Side-chain substitutions in a minibinder against a Cro/CI family regulator

The starting design was a 67-residue helical minibinder, modelled with its first and third helices against a Cro/CI family transcriptional regulator from Zooshikellaceae.

Target: MKKVDVIKYFGSASKLASALGIKPAAISQWKEYIPPLRAYQLEHLTNGKLKANKPLQALPHKPKQPRKEAHHDPSIFKTSTETAG

Starting design: MSLTERVVALGRAMRAELKRMKDLSKADRRARLRRKFGSSARLIGKKLFDMIVDQVVEEAAAEEAND

Predicted complex (target, then binder):
Amino acid sequence: MKKVDVIKYFGSASKLASALGIKPAAISQWKEYIPPLRAYQLEHLTNGKLKANKPLQALPHKPKQPRKEAHHDPSIFKTSTETAG
Amino acid sequence: MSLTERVVALGRAMRAELKRMKDLSKADRRARLRRKFGSSARLIGKKLFDMIVDQVVEEAAAEEAND
């Protein structure tokens, strides 16, 4: 998750700072990548639209027409429930 | 609470405490945060906790330098 991409997502550094509850000066101290705390905070605020601990999602260039159904299993989104008590 | 919710809540609480520490060095701020929020290190992992402490201290210092 790169700082510039997140700023673009929010429209400006000021808007990003407001969403995080910090001042823009704090964002200026960040390097190229969002620090862990703010990556988690952004994931929470955006309801998962931004992903913590993942590289910024490149646009998929794979075709949408799978020929095989052998791996249509969506194991990568198995997060709905972990302990239904 | 989920890990994400714990991390977010911890960061909020640490930032509130840092506003009361503007006259302390970065090292003293880290020590205070570790002392006050050390129980949270067991919940989120010590590695992540230490990274968050360092991050919020640096961010607060940057905001104060603009003052």

Binder helix 1 lay against target Leu37, Tyr40, Gln41 and His44, while helix 3 ran past target Pro35, Pro36 and Arg38 toward Lys23. All structures and binding outcomes here were computed, not measured. Each trial was compared with the parent, the best design up to that point. Substitutions are in the binder, and their contact partners are target residues.

Trial 1 was T4M + D23G. Thr4 rested on Tyr40 and His44, while Asp23, in a loop, had no steady partner. The pair was predicted to be neutral and was not kept. Met4 additionally reached Glu43, but binder Leu48 lost Tyr40, possibly offsetting that gain.

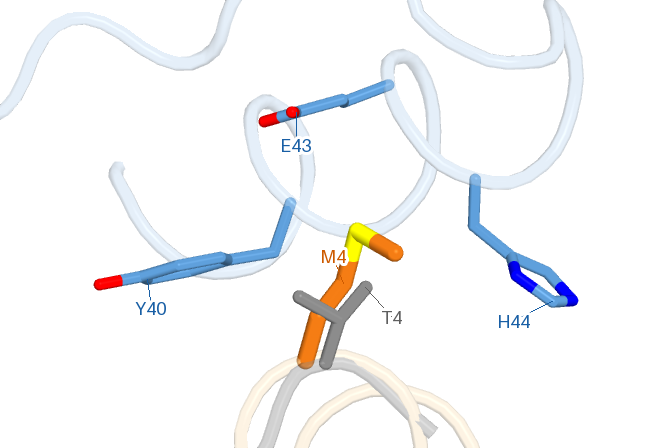
T4M beside target Tyr40, Glu43 and His44, with the old side chain gray, the new one orange and target residues blue. The close-ups each come from a single predicted structure, whose polar contacts are dashed; only those that persist from model to model count as bonds in the text.

Trial 2 introduced K47R + Q55D + D67Q. Only Gln55 had steady contacts, touching Pro35 and Leu37 and hydrogen-bonding to the Leu37 backbone. Predicted binding was essentially unchanged, and the parent stayed. Asp55 kept these contacts and added Pro36, but the pose shifted, and the losses included binder Glu59's hydrogen bond to Trp30.

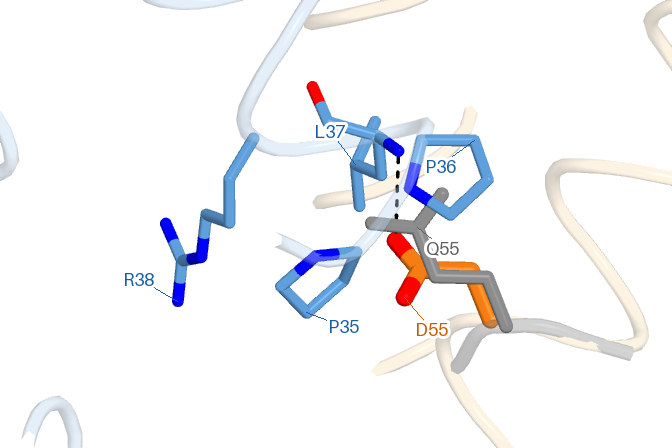
Q55D near target Pro35, Pro36, Leu37 and Arg38, with the old binder laid onto the new pose.

In trial 3, E5M + V8I + M51E, Glu5 had grazed His44, Val8 had contacted Gln41, and Met51 had rested on Pro36. The variant was predicted to bind more tightly and became the parent. Met5 lay against His44, Ile8 spanned Tyr40, Gln41 and His44, and Glu51 retained Pro36. Binder Asp67 also gained a salt bridge to Lys23. Fuller nonpolar coverage of the aromatic rings plausibly contributed.

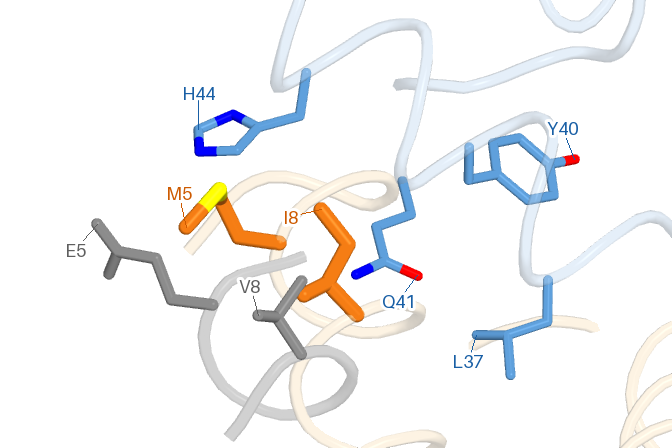
V8I and E5M with target Leu37, Tyr40, Gln41 and His44.

Trial 4 combined T4W + E59F. Thr4 touched Tyr40, while Glu59 contacted Ala26, hydrogen-bonded to Trp30 and formed a salt bridge with Arg38. The variant was far inferior by the score and was discarded. It could not be placed reliably on the target. Phenylalanine can make neither of glutamate's polar interactions, and tryptophan may have crowded position 4.

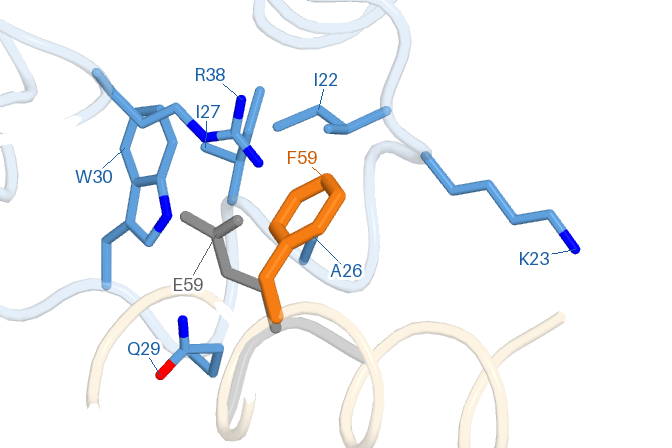
E59F near target Ala26, Trp30 and Arg38, with the variant laid onto the earlier pose.

Trial 5 comprised R15E + K47R + Q55D + V56L. Arg15 sat near the like-charged Arg38, Lys47 lacked a steady partner, Gln55 touched Pro35, and Val56 brushed Leu37. The set was expected to enhance affinity and was adopted. Glu15 replaced repulsion with a salt bridge to Arg38, Leu56 settled against Leu37, and Asp55 kept Pro35. Since K47R and Q55D had belonged to a neutral set, the other two substitutions were the likelier contributors.

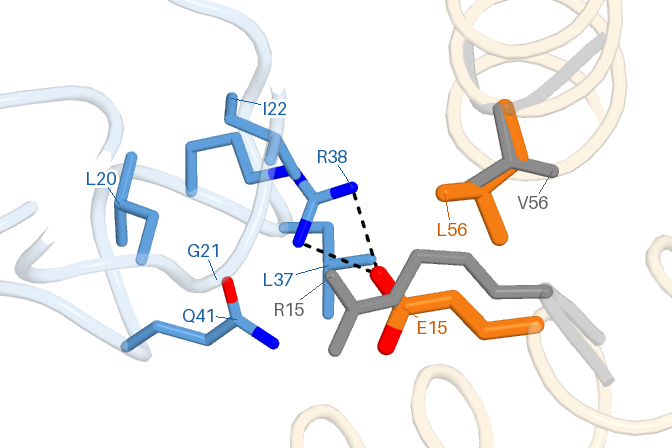
R15E and V56L with target residues including Leu37, Arg38 and Gln41.

Trial 6, G38A + D54N + D67Q, replaced residues with no steady target contact in this parent. Predicted binding was stronger, and all three were carried forward. Gln67 only grazed Lys23, so contacts did not explain the gain. Alanine favors helices more than glycine does and might have steadied helix 2.

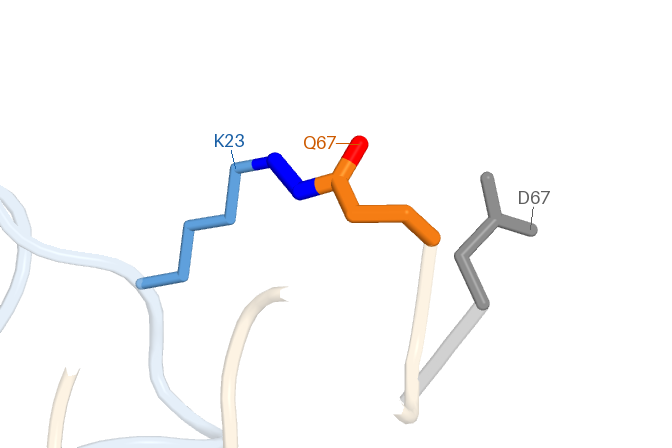
D67Q near target Lys23, with the old binder laid onto the new pose.

Trial 7 paired T4M + V7A, at positions that both touched Tyr40. Superior by the score, this variant became the parent. Both new residues retained Tyr40, and Met4 also reached Glu43. T4M had been part of a neutral pair earlier, so the benefit may have depended on the smaller Ala7 or on intervening substitutions.

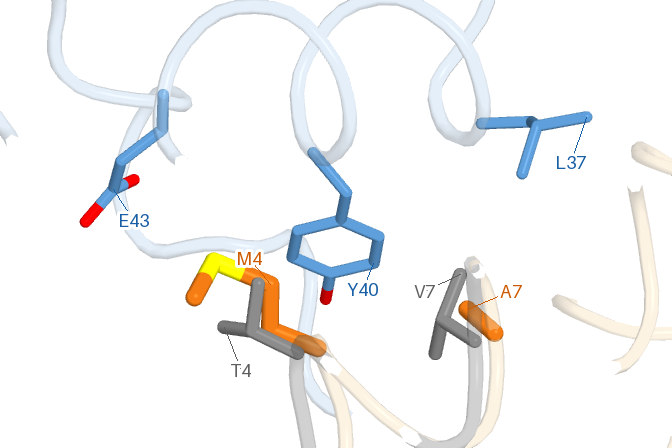
T4M and V7A with target Leu37, Tyr40 and Glu43.

Trial 8 made L3M + I8K + E15Y. Leu3 skimmed Tyr40, Ile8 covered Tyr40, Gln41 and His44, and Glu15 paired with Arg38. The combination was predicted to be strongly deleterious and was dropped. Lys8 hydrogen-bonded to His44 but left Tyr40, as did binder Met3 and Leu48, and Met5 lost His44. Tyr15 contacted Ile22. The new contacts apparently could not replace the lost packing and salt bridge.

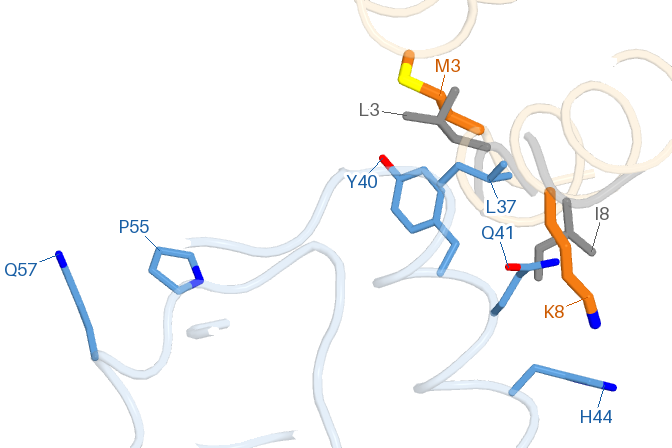
I8K and L3M with target residues including Tyr40, Gln41 and His44.

In trial 9, L48I + I52L + E58L, Leu48 had bridged Pro36 and Tyr40, Ile52 had rested on Leu37, and Glu58 had brushed Gln29. Predicted binding was much weaker, so the parent remained. Leu52 and Leu58 preserved their predecessors' contacts, but Ile48 exchanged both partners for target Leu56. Branching close to the backbone may have fitted this site poorly.

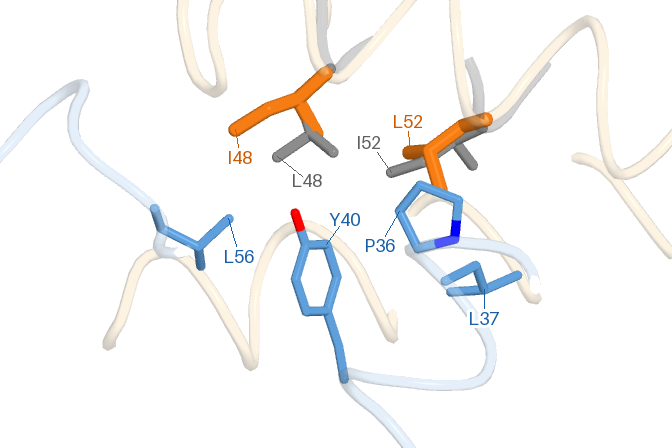
L48I and I52L with target Pro36, Leu37, Tyr40 and Leu56.

Trial 10 tested M4N + M5F + E58P. Met4 lay on Tyr40 and Glu43, Met5 lay on His44, and Glu58 lightly touched Gln29. These substitutions were expected to reduce affinity sharply and were rejected. No dependable binding arrangement emerged. Proline could have disrupted helix 3, while short, polar asparagine and rigid phenylalanine may have substituted poorly for flexible methionines.

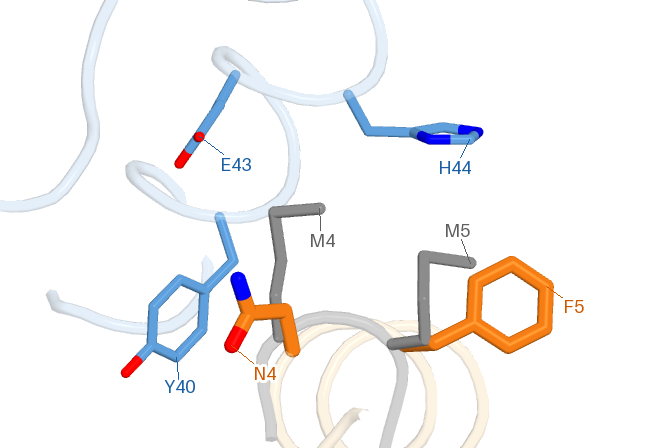
M4N and M5F with target Tyr40, Glu43 and His44.

Trial 11, E15P + E59R, replaced both glutamates paired with Arg38, the latter also hydrogen-bonded to Trp30. The variant was predicted to bind far more weakly and was set aside. Its position on the target was uncertain. Arg59 would bring a like charge toward Arg38, and Pro15 would probably distort helix 1.

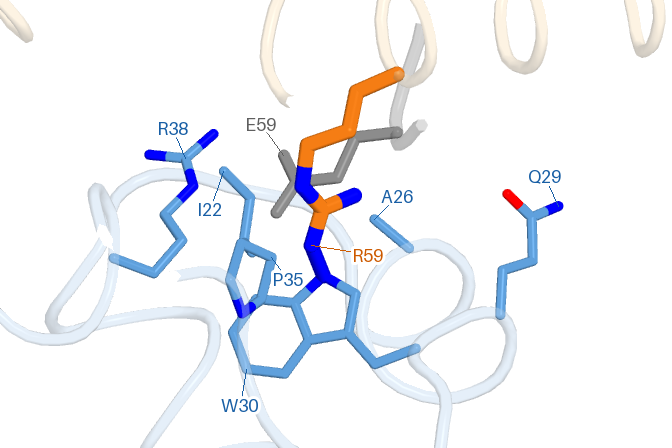
E59R with target residues including Ala26, Trp30 and Arg38.

Trial 12 introduced L3Y + E15Y + A62I. Leu3 grazed Tyr40, Glu15 formed its Arg38 salt bridge, and Ala62 contacted Gln29. By the score, the result was markedly inferior, and it was not retained. Tyr3 remained peripheral and Ile62 added Ala25, but Tyr15 only brushed Gly21, Ile22 and Arg38. As in trial 8, losing the salt bridge was a likely cost.

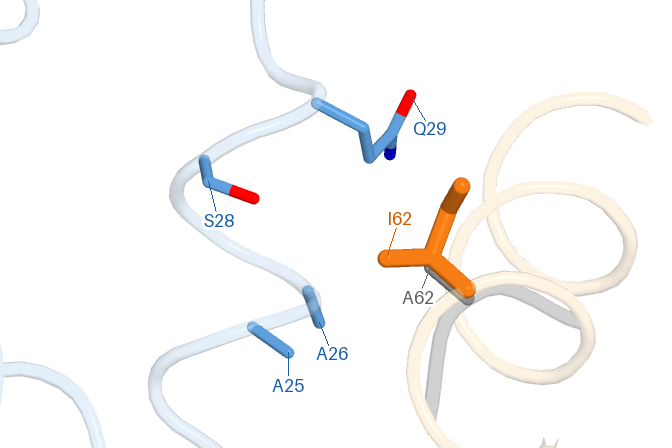
A62I with target Ala25, Ala26, Ser28 and Gln29.

Trial 13 was G11V + E51L + E63D. Gly11 sat at the edge of Leu37, Glu51 touched Pro36, and Glu63 contacted Lys23 and Ala26, hydrogen-bonding to the Lys23 backbone. The set was predicted to be highly deleterious and was discarded. Without a reliable model of the complex, the cause was unclear. Valine may have crowded Leu37, or the shorter aspartate may have missed Lys23.

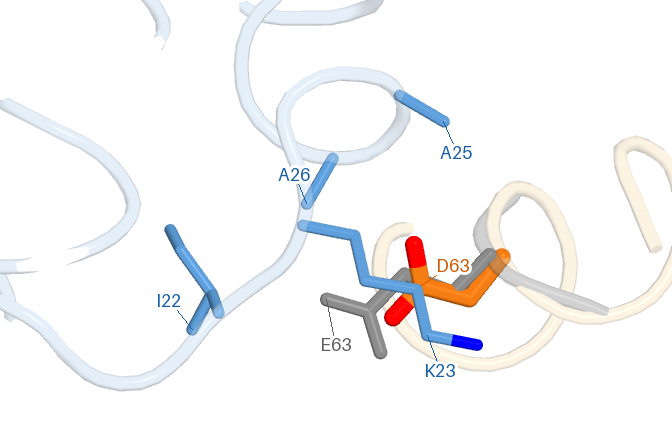
E63D near target Ile22, Lys23, Ala25 and Ala26, with the variant laid onto the earlier pose.

Trial 14, E17Q + D50N, replaced two acids that had no steady target contacts. The variant was predicted to bind more tightly and became the parent. Neither amide gained a steady partner, leaving the improvement unexplained by contacts.

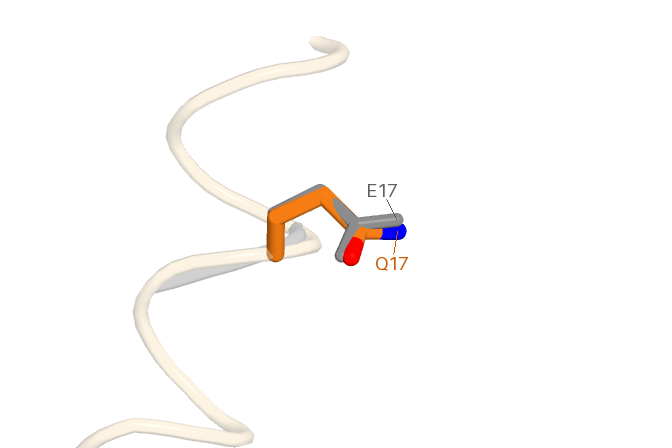
E17Q, with no target residue close enough to be drawn.

Trial 15 combined M5E + E15R + D55T. Met5 rested on His44, Glu15 paired with Arg38, and Asp55 touched Pro35. Predicted binding was weaker, and the parent stood. Thr55 kept Pro35, but Glu5 lost His44 and binder Leu48 lost Pro36. Arg15 hydrogen-bonded to the Gly21 backbone yet again faced Arg38. Restored repulsion and reduced packing probably outweighed that bond.

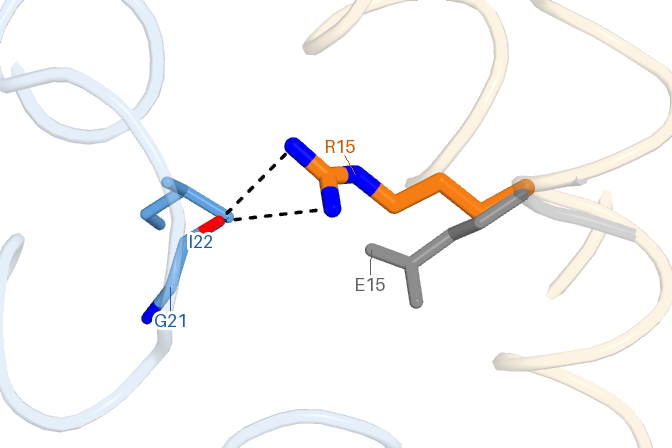
E15R near target Gly21 and Ile22, with the old binder laid onto the new pose.

Trial 16 made I8L + L48V + N66D. Ile8 spanned Tyr40, Gln41 and His44, Leu48 bridged Pro36 and Tyr40, and Asn66 touched Ala25. The set was expected to reduce affinity and was not adopted. Leu8 and Asp66 kept the same partners, whereas Val48 had no steady contact. Like isoleucine in trial 9, valine branches near the backbone and apparently lacked leucine's reach.

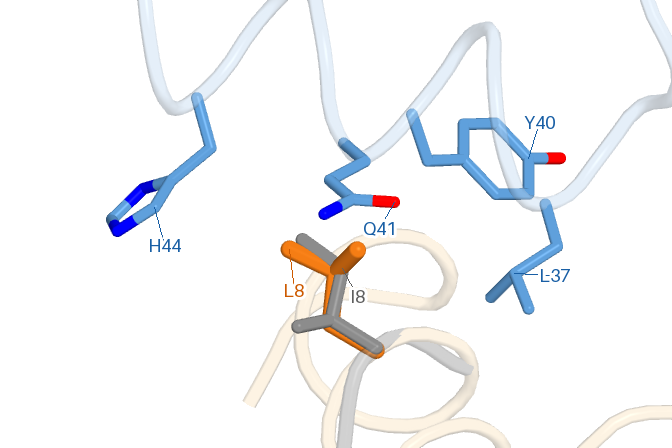
I8L with target Leu37, Tyr40, Gln41 and His44.

The best design was that of trial 14, which accumulated the substitutions of trials 3, 5, 6, 7 and 14. Its interface was modelled with confidence, and its predicted binding was far stronger than that of the starting design.

Final design: MSLMMRAIALGRAMEAQLKRMKDLSKADRRARLRRKFASSARLIGKRLFNEIVNDLVEEAAAEEANQ

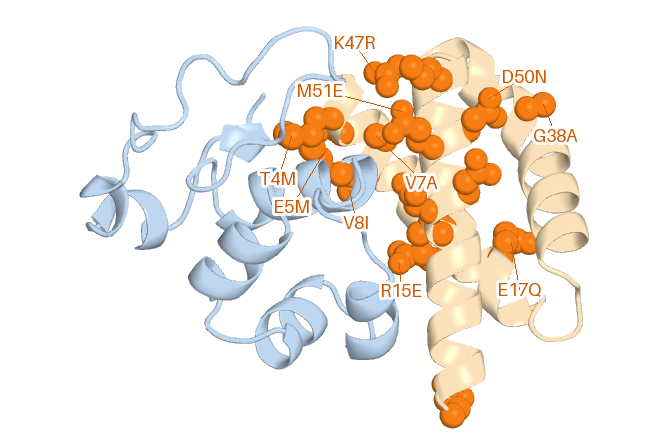
The final complex, with the target pale blue, the binder pale orange and side chains that differ from the start as orange spheres.

Because substitutions came in groups, individual preferences remain inferences. The predictions favored nonpolar coverage of target Tyr40 and His44 by binder Met4, Met5, Ala7 and Ile8, with Leu48 reaching Pro36 and Tyr40, and Ile52 and Leu56 against Leu37. They also favored glutamates at binder positions 15 and 59 facing target Arg38, with Glu59 hydrogen-bonding to Trp30. Binder Glu63, bonded to the Lys23 backbone, completed the interface, although binder Arg12 still placed a like charge near Arg38. Predicted binding was weaker in variants that removed either Arg38 salt bridge, put lysine at position 8 or isoleucine or valine at 48, introduced proline into a helix, or combined a larger residue at 11 with a shorter acid at 63.